# Reading the interface between a minibinder and a GNAT acetyltransferase

The starting design is a helical, 85-residue minibinder, modelled against a GNAT-family acetyltransferase from Katanobacteria. The structures are computed rather than measured, and so is every verdict on whether a mutation strengthens, weakens or maintains binding.

Target sequence: MKNKHEIQKAQQSDIPDIVKIHRKCIVTTNSKHYPEEVIKEWVETINEKGVSDQITTTQWYVLKLTGQTIGFAQIDTGKGVLYQIHIDPDFQNQGYGKTLLNFLIGEFRNSGTEKITLLATLNAVPFYETNGFTRNEDTTIPLVKEFIDMVEMQRNL

Starting binder: SEKEEKRKAYVKAAREILRYMKKKGVTAEELLDNPDDPRIQKIVEEIKEKFKKALKKIAKYFDNPDEDDAFDKFLRILAYFEQRL

Here is the predicted structure of the unmutated complex.
Amino acid sequence: MKNKHEIQKAQQSDIPDIVKIHRKCIVTTNSKHYPEEVIKEWVETINEKGVSDQITTTQWYVLKLTGQTIGFAQIDTGKGVLYQIHIDPDFQNQGYGKTLLNFLIGEFRNSGTEKITLLATLNAVPFYETNGFTRNEDTTIPLVKEFIDMVEMQRNL
Amino acid sequence: SEKEEKRKAYVKAAREILRYMKKKGVTAEELLDNPDDPRIQKIVEEIKEKFKKALKKIAKYFDNPDEDDAFDKFLRILAYFEQRL
């Protein structure tokens, strides 16, 4: 059977997979664009409690391929904010990121959102530009001791 | 370069304010979303008085002469990151 995918609202049972994918993305994908000391601090901030605290207050989705979670996203339609999209590194560059983004844009439109804003990691900027987002400005996000350089981007709907 | 100097100054200023916020046990979202809470109002006032130089550096980084607006933007950026954890 050719790859069947489903996008679902995230459930509490999805949290372990969400954390695993996020950490894997940080150490595999983000690590190519950030110093090792930044990556070490960043990955340590990702845990199940953090997801559990937010899973009911913002909108979380998981992308599943034949029952396997291969990606997730988090948005806030009330604020017009796209917090994150992550695809398991083993499944990247196969169109799943765009598939998930198009779903999220639909959710924003259905909620009446007129503009989406986000902070992109350096490696994600080309992905968002290809998908109609424009750069607003560079910014820097504090961790514990280190900082993460990011790009504020936006798209009108 | 001037851009890198502004970034370095911003980073130092942000660290000072973040250290104080952690000492007080508050998040950026709490500071933004509770403007009528007396505890929050006091913390915001303390930050503005104790960290005047840091707030000027943050305002300069954002090219925004309104320091209150710049601080609000700084808090929104921090809150974005807090949600991504």
């Amino acid at each position: 059977m050719k790859n069947k995918h489903e996008i679902q609202k995230a459930q509490q049972s999805d949290i372990p997979d969400i954390v695993k994918i996020h950490r894997k993305c940080i150490v595999t994908t983000n690590s190519k664009h950030y110093p090792e000391e930044v990556i070490k601090e960043w990955v340590e901030t990702i845990n199940e409690k953090g997801v559990s605290d937010q899973i009911t207050t913002t909108q979380w989705y998981v992308l599943k391929l034949t029952g396997q979670t291969i990606g997730f996203a988090q948005i806030d339609t009330g604020k017009g904010v796209l917090y994150q999209i992550h695809i398991d590194p083993d499944f990247q560059n196969q169109g799943y990121g765009k598939t998930l983004l198009n779903f999220l844009i639909g959710e924003f439109r259905n909620s009446g959102t007129e503009k989406i804003t986000l902070l992109a990691t350096l490696n994600a900027v080309p992905f968002y530009e290809t998908n109609g987002f424009t750069r607003n400005e560079d910014t820097t996000i504090p961790l514990v001791k280190e900082f993460i350089d990011m790009v504020e981007m936006q798209r009108n709907l | 370069s001037e851009k890198e100097e502004k970034r370095k100054a911003y980073v130092k200023a942000a660290r000072e304010i973040l250290r104080y916020m952690k000492k007080k046990g508050v998040t950026a979202e709490e500071l933004l979303d509770n403007p009528d809470d007396p505890r929050i109002q006091k913390i915001v006032e303390e930050i503005k008085e104790k960290f005047k130089k840091a707030l000027k550096k943050i305002a300069k980084y954002f090219d925004n002469p309104d320091e209150d607006d710049a601080f609000d933007k700084f808090l929104r950026i921090l809150a974005y990151f807090e949600q991504r954890l």

The binder's first helix lies along the target stretch from Thr140 to Asp149, touching it through Arg7, Tyr10, Val11, Arg15 and Leu18. Its fifth helix sets Phe81 against target Ile141, Leu143 and Ile148, and Tyr80, Gln83 and Arg84 against the strands bearing target Tyr83 and Leu119. Each mutant changes the binder and is built on, and compared with, the best design so far.

## p.Arg84Val

What happens when a long, charged residue in the fifth helix becomes short and nonpolar?

Prediction: The modelled interface is about as good as before. Arginine hydrogen-bonds to the backbone of target Tyr83 and Leu119. Valine cannot, but it still rests against target Tyr83 and adds Gln84, which may compensate. The starting design stays.

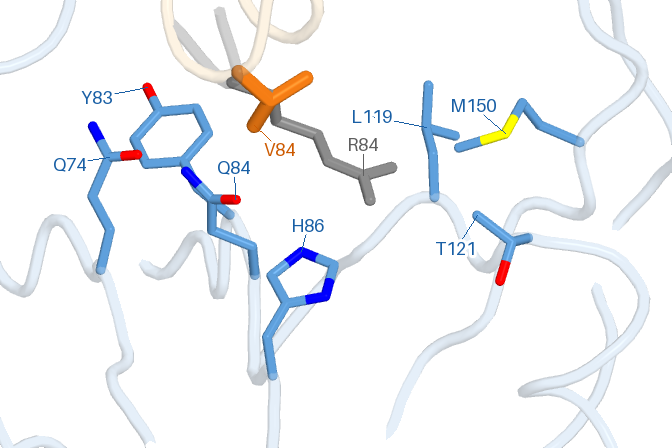
p.Arg84Val near target Tyr83, Gln84 and Leu119, with the old side chain in gray, the new one in orange and target residues in blue. Dashes in these pictures mark polar contacts in a single prediction; the text counts only contacts that most of the models share.

## p.Phe62Asn

How does a small amide fare in place of a ring in the fourth helix?

Prediction: Predicted affinity hardly moves. Phenylalanine only grazes target Glu137 and Thr139, and asparagine makes no lasting contact, so there is probably little to lose. The mutation is not kept.

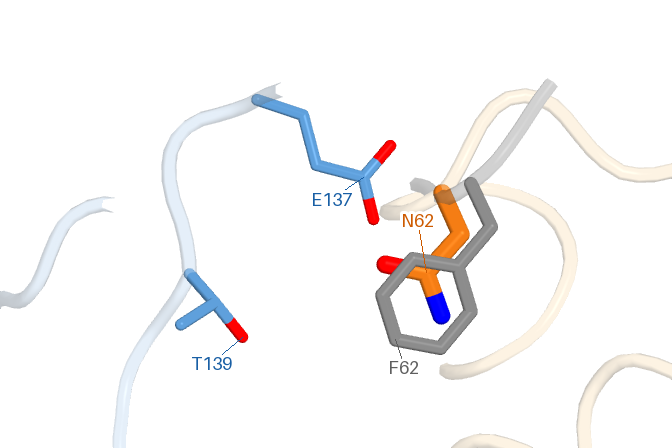
p.Phe62Asn beside target Glu137 and Thr139.

## p.Tyr61Lys

What if the neighboring tyrosine becomes lysine?

Prediction: The mutation is computed to be roughly neutral and is left behind. Packing against target Thr139 gives way to a glancing touch on Asp138, and binder Arg84 loses its hydrogen bonds to the target backbone. Neither loss appears decisive.

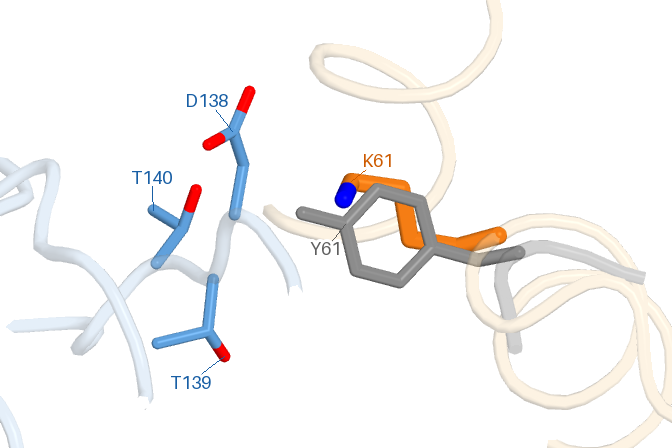
p.Tyr61Lys with target Asp138, Thr139 and Thr140.

## p.Tyr61Phe + p.Arg84Gly

What follows from removing a hydroxyl at one site and a whole side chain at another?

Prediction: The pair roughly ties with the starting design in silico and is not kept. Binder Phe61 still lies against target Thr139, while binder Gly84 gives up arginine's hydrogen bonds and only brushes target His22, Gln54 and Gln84. New packing elsewhere, including binder Ile77 on target Thr139, may offset this.

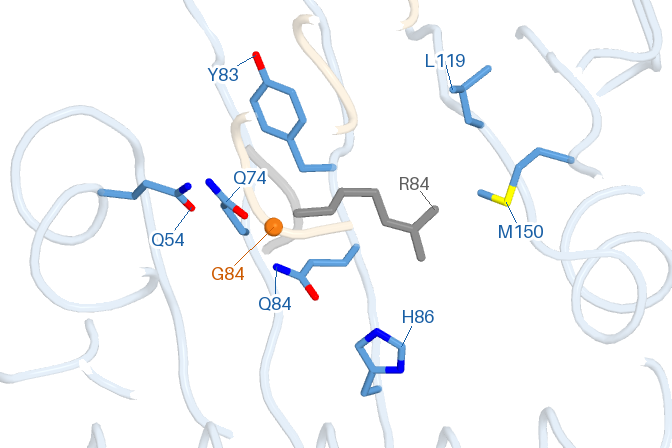
p.Arg84Gly among target Gln54, Tyr83, Gln84 and Leu119.

## p.Glu82Gln

Does neutralizing this fifth-helix glutamate matter?

Prediction: Computed binding is essentially unchanged. A hydrogen bond from this residue's backbone to target Gln54 fades to slight contact, suggesting that it contributes little. Glutamate stays.

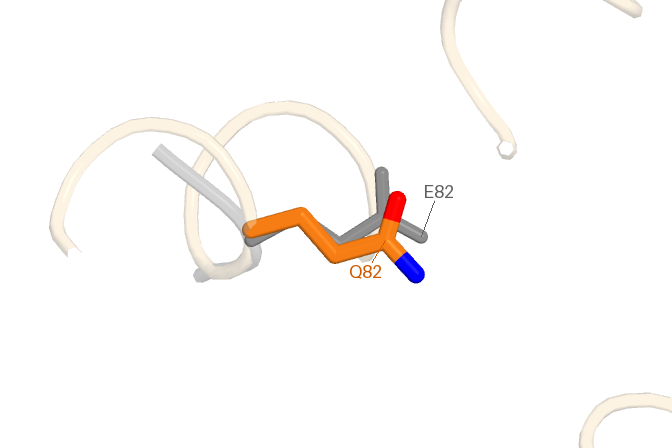
p.Glu82Gln, with no target residue near enough to draw.

## p.Tyr61Arg

How does arginine compare with tyrosine at binder position 61?

Prediction: The two perform about equally in silico, and tyrosine remains. Arginine skims target Asp138, Thr139 and Thr140 instead of packing on Thr139. As with lysine, the ring seems dispensable.

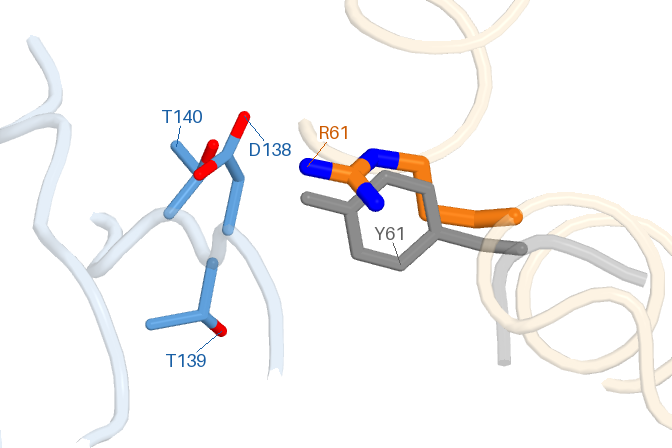
p.Tyr61Arg alongside target Asp138, Thr139 and Thr140.

## p.Leu85Tyr

What does an aromatic residue do at the binder's C terminus?

Prediction: Predicted affinity stays level, so leucine is retained. Leucine leans on target Thr45, whereas tyrosine reaches target His22, Trp42 and Ile46 and hydrogen-bonds to Trp42. The contacts do not explain why this brings no gain.

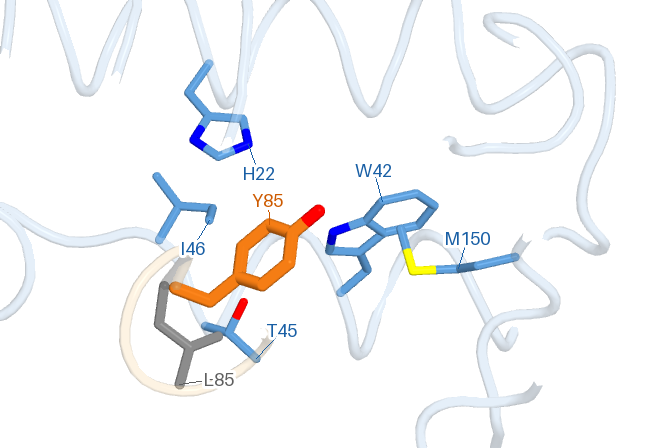
p.Leu85Tyr with target His22, Trp42, Thr45 and Ile46.

## p.Arg15Gln

What happens when a first-helix arginine becomes a shorter, neutral amide?

Prediction: The modelled interface improves greatly, making this the best design so far. Arginine lies against target Lys145 and Phe147 and hydrogen-bonds to the backbone of Val144. Glutamine instead bonds to the backbone of target Leu143, Lys145 and Glu146, while binder Arg19 takes over at target Val144.

An amide both donates and accepts hydrogen bonds, which plausibly suits this loop's exposed backbone. Removing a positive charge beside target Lys145 may also help.

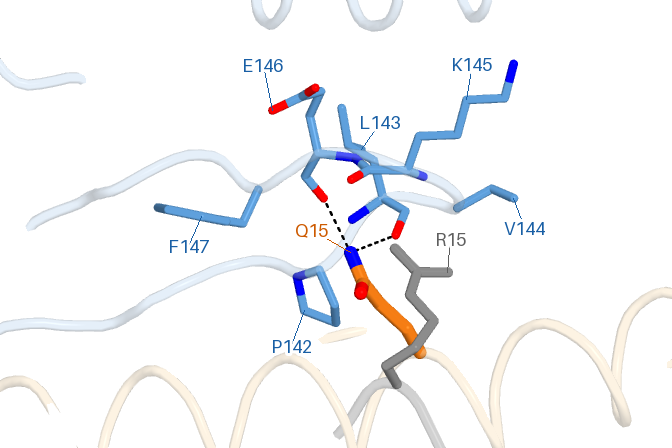
p.Arg15Gln at the target segment from Pro142 to Phe147.

## p.Arg7Ala

With Gln15 in the binder, what does trimming another first-helix arginine do?

Prediction: Predicted affinity decreases, and the mutation is dropped. Arginine forms a salt bridge with target Asp149 and rests on Phe147. Alanine reaches neither, which likely accounts for the decline.

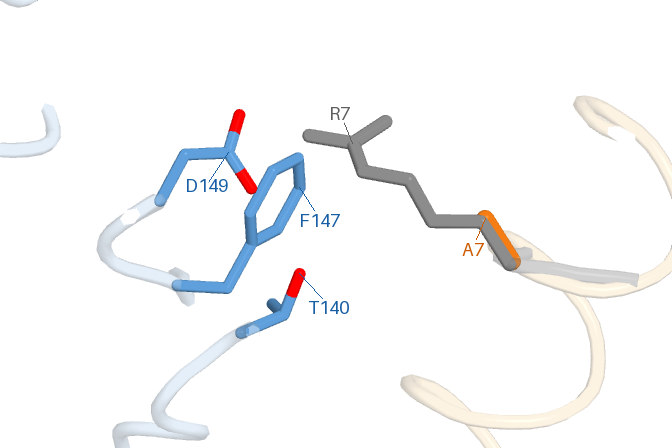
p.Arg7Ala opposite target Thr140, Phe147 and Asp149.

## p.Arg19Tyr + p.Leu78Ile

How does a new ring in the first helix combine with a leucine isomer in the fifth?

Prediction: This mutant underperforms in silico and is set aside. Binder Ile78 keeps leucine's contact with target Pro142, but binder Tyr19 loses arginine's hydrogen bond to the backbone of target Val144. Binder Gln15 also lets go of target Glu146. A looser hold on the loop is a plausible cause, though neither mutation is tested alone.

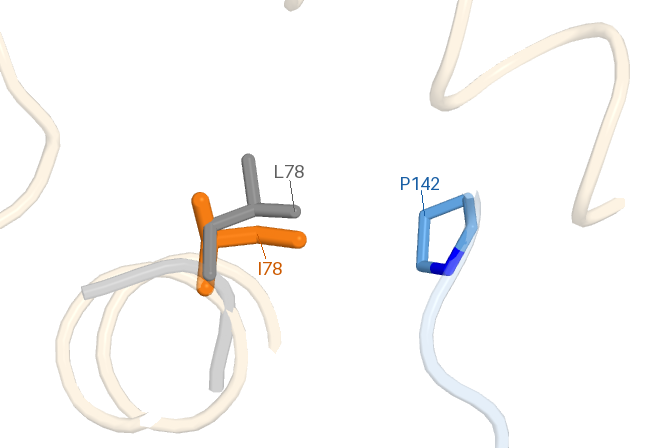
p.Leu78Ile next to target Pro142.

## p.Phe81Trp

What does a larger ring do at this nonpolar contact?

Prediction: Tryptophan is predicted to stabilize the complex, and it joins Gln15 in the best design so far. It preserves phenylalanine's contacts with target Ile141, Leu143, Ile148 and Met150 and extends to Trp42. The indole probably fills this hydrophobic site more completely, even though binder Tyr80 loses its contacts with target Leu82 and Leu118.

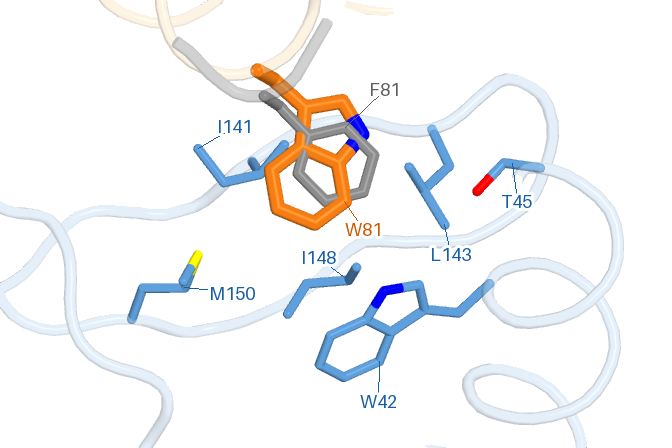
p.Phe81Trp amid target Trp42, Ile141, Leu143, Ile148 and Met150.

## p.Tyr10Arg

What if a first-helix tyrosine gives way to arginine?

Prediction: The mutation is computed to be strongly unfavorable and is discarded. Tyrosine makes only faint contact with target Thr140 and Pro142, and arginine makes none that persists. Binder Ile77 also leaves target Thr139. These small changes do not explain so large an effect; the ring might support the binder's own fold.

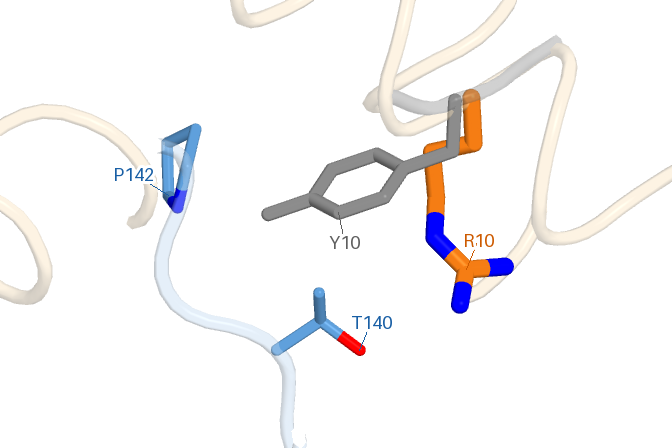
p.Tyr10Arg near target Thr140 and Pro142.

## p.Phe62Tyr

Does adding a hydroxyl at binder position 62 make a difference?

Prediction: Modelled binding is much the same, so phenylalanine stays. Neither ring holds a steady contact with the target, and the shifts elsewhere, such as binder Leu18 meeting target Pro142, bring no clear benefit.

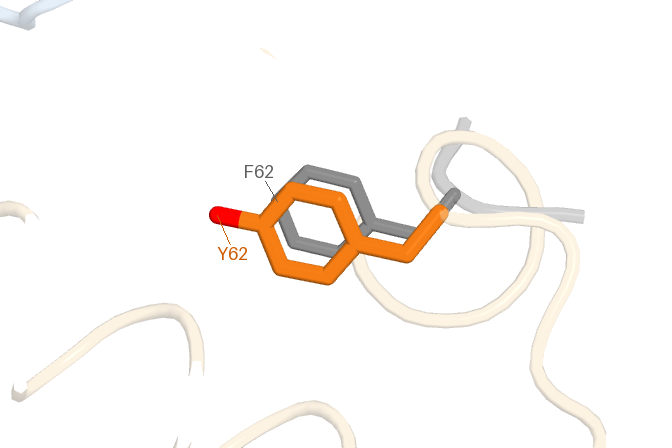
p.Phe62Tyr, with no target residue within drawing distance.

## p.Arg84Glu

What does reversing the charge at binder position 84 do?

Prediction: The modelled interface deteriorates sharply, and arginine is kept. Glutamate still touches target Gln84 but loses the packing and backbone hydrogen bond at target Tyr83. Binder Gln83 also loses its bond to target Gln74. Since valine and glycine are tolerated, albeit in the starting design, the negative charge is a likelier cause than the absence of arginine.

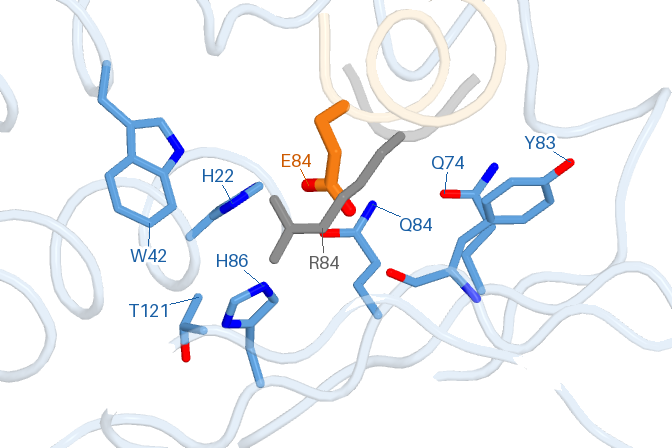
p.Arg84Glu with target Gln74, Tyr83 and Gln84.

## p.Arg7Lys + p.Leu18Met

How do two conservative mutations in the first helix fare together?

Prediction: Predicted affinity increases, and the pair enters the best design so far. Binder Lys7 maintains the salt bridge to target Asp149 and the contact with Phe147, adding Thr140. Binder Met18 spans target Pro142 and Leu143, where leucine meets only Leu143. The broader packing may outweigh the contacts that binder Arg19 and Lys22 lose with target Val144, but the credit cannot be assigned to either mutation.

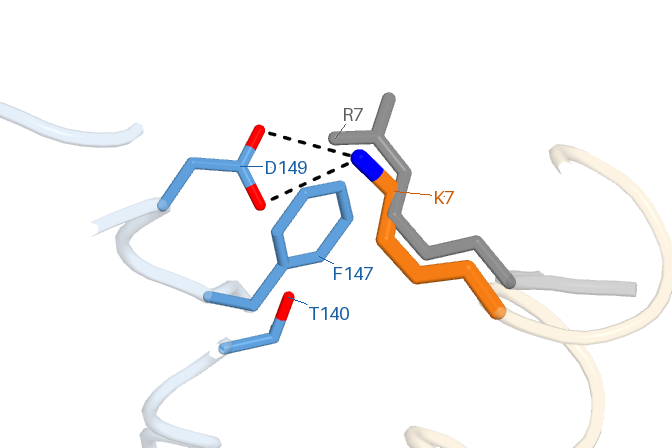
p.Arg7Lys facing target Thr140, Phe147 and Asp149.

## p.Arg84Glu with Lys7 and Met18 present

How does glutamate at binder position 84 behave in this background?

Prediction: It is predicted to destabilize the complex severely and is again dropped. This time glutamate stays against target Tyr83, but arginine's hydrogen bond to that backbone and the contacts with target Gln84 disappear. A similar penalty with different packing supports the idea that this site disfavors an acid.

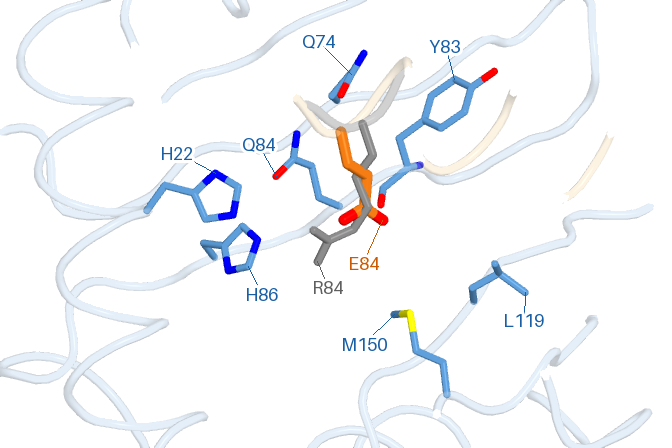
p.Arg84Glu near target Tyr83, Gln84 and Leu119.

## p.Phe74Gln

What happens when a fifth-helix phenylalanine turns polar?

Prediction: The change is computed to be about neutral and is not adopted. Both side chains merely graze target Pro142, so this position probably adds little to the interface.

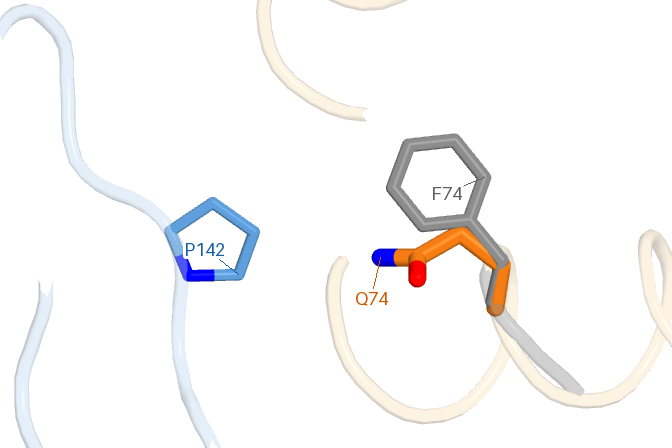
p.Phe74Gln beside target Pro142.

## The resulting design and what the target favors

The best design overall carries p.Arg7Lys + p.Arg15Gln + p.Leu18Met + p.Phe81Trp. It far outperforms the starting design in silico, and its interface is predicted with confidence.

Final binder: SEKEEKKKAYVKAAQEIMRYMKKKGVTAEELLDNPDDPRIQKIVEEIKEKFKKALKKIAKYFDNPDEDDAFDKFLRILAYWEQRL

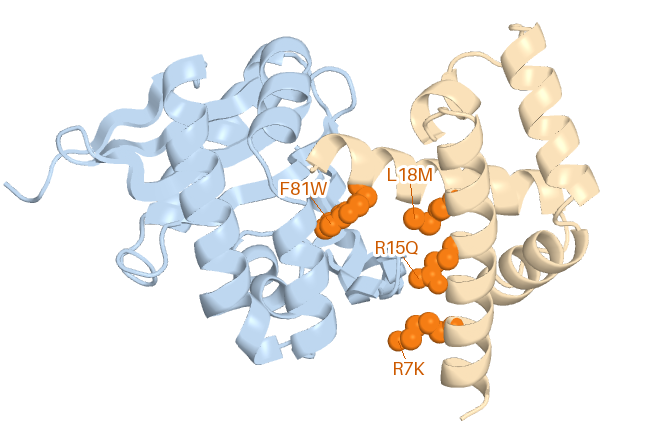
The final complex, with the target in pale blue, the binder in pale orange and the side chains that differ from the start as orange spheres.

The predictions favor a binder that grips the target stretch from Thr140 to Met150. They prefer a glutamine at binder position 15 to pair with the loop backbone, and a large aromatic at 81 to fill the hydrophobic site extending to target Trp42. They also favor a positive side chain at binder position 7, facing target Asp149. A flexible nonpolar residue at 18 appears to suit target Pro142 and Leu143, though methionine is tested only together with binder Lys7.

Binder positions 61, 62, 74, 82 and 85 tolerate the substitutions tried without a predicted gain. The predictions argue against glutamate at binder position 84, arginine in place of Tyr10, alanine at 7, and the combination of Tyr19 with Ile78.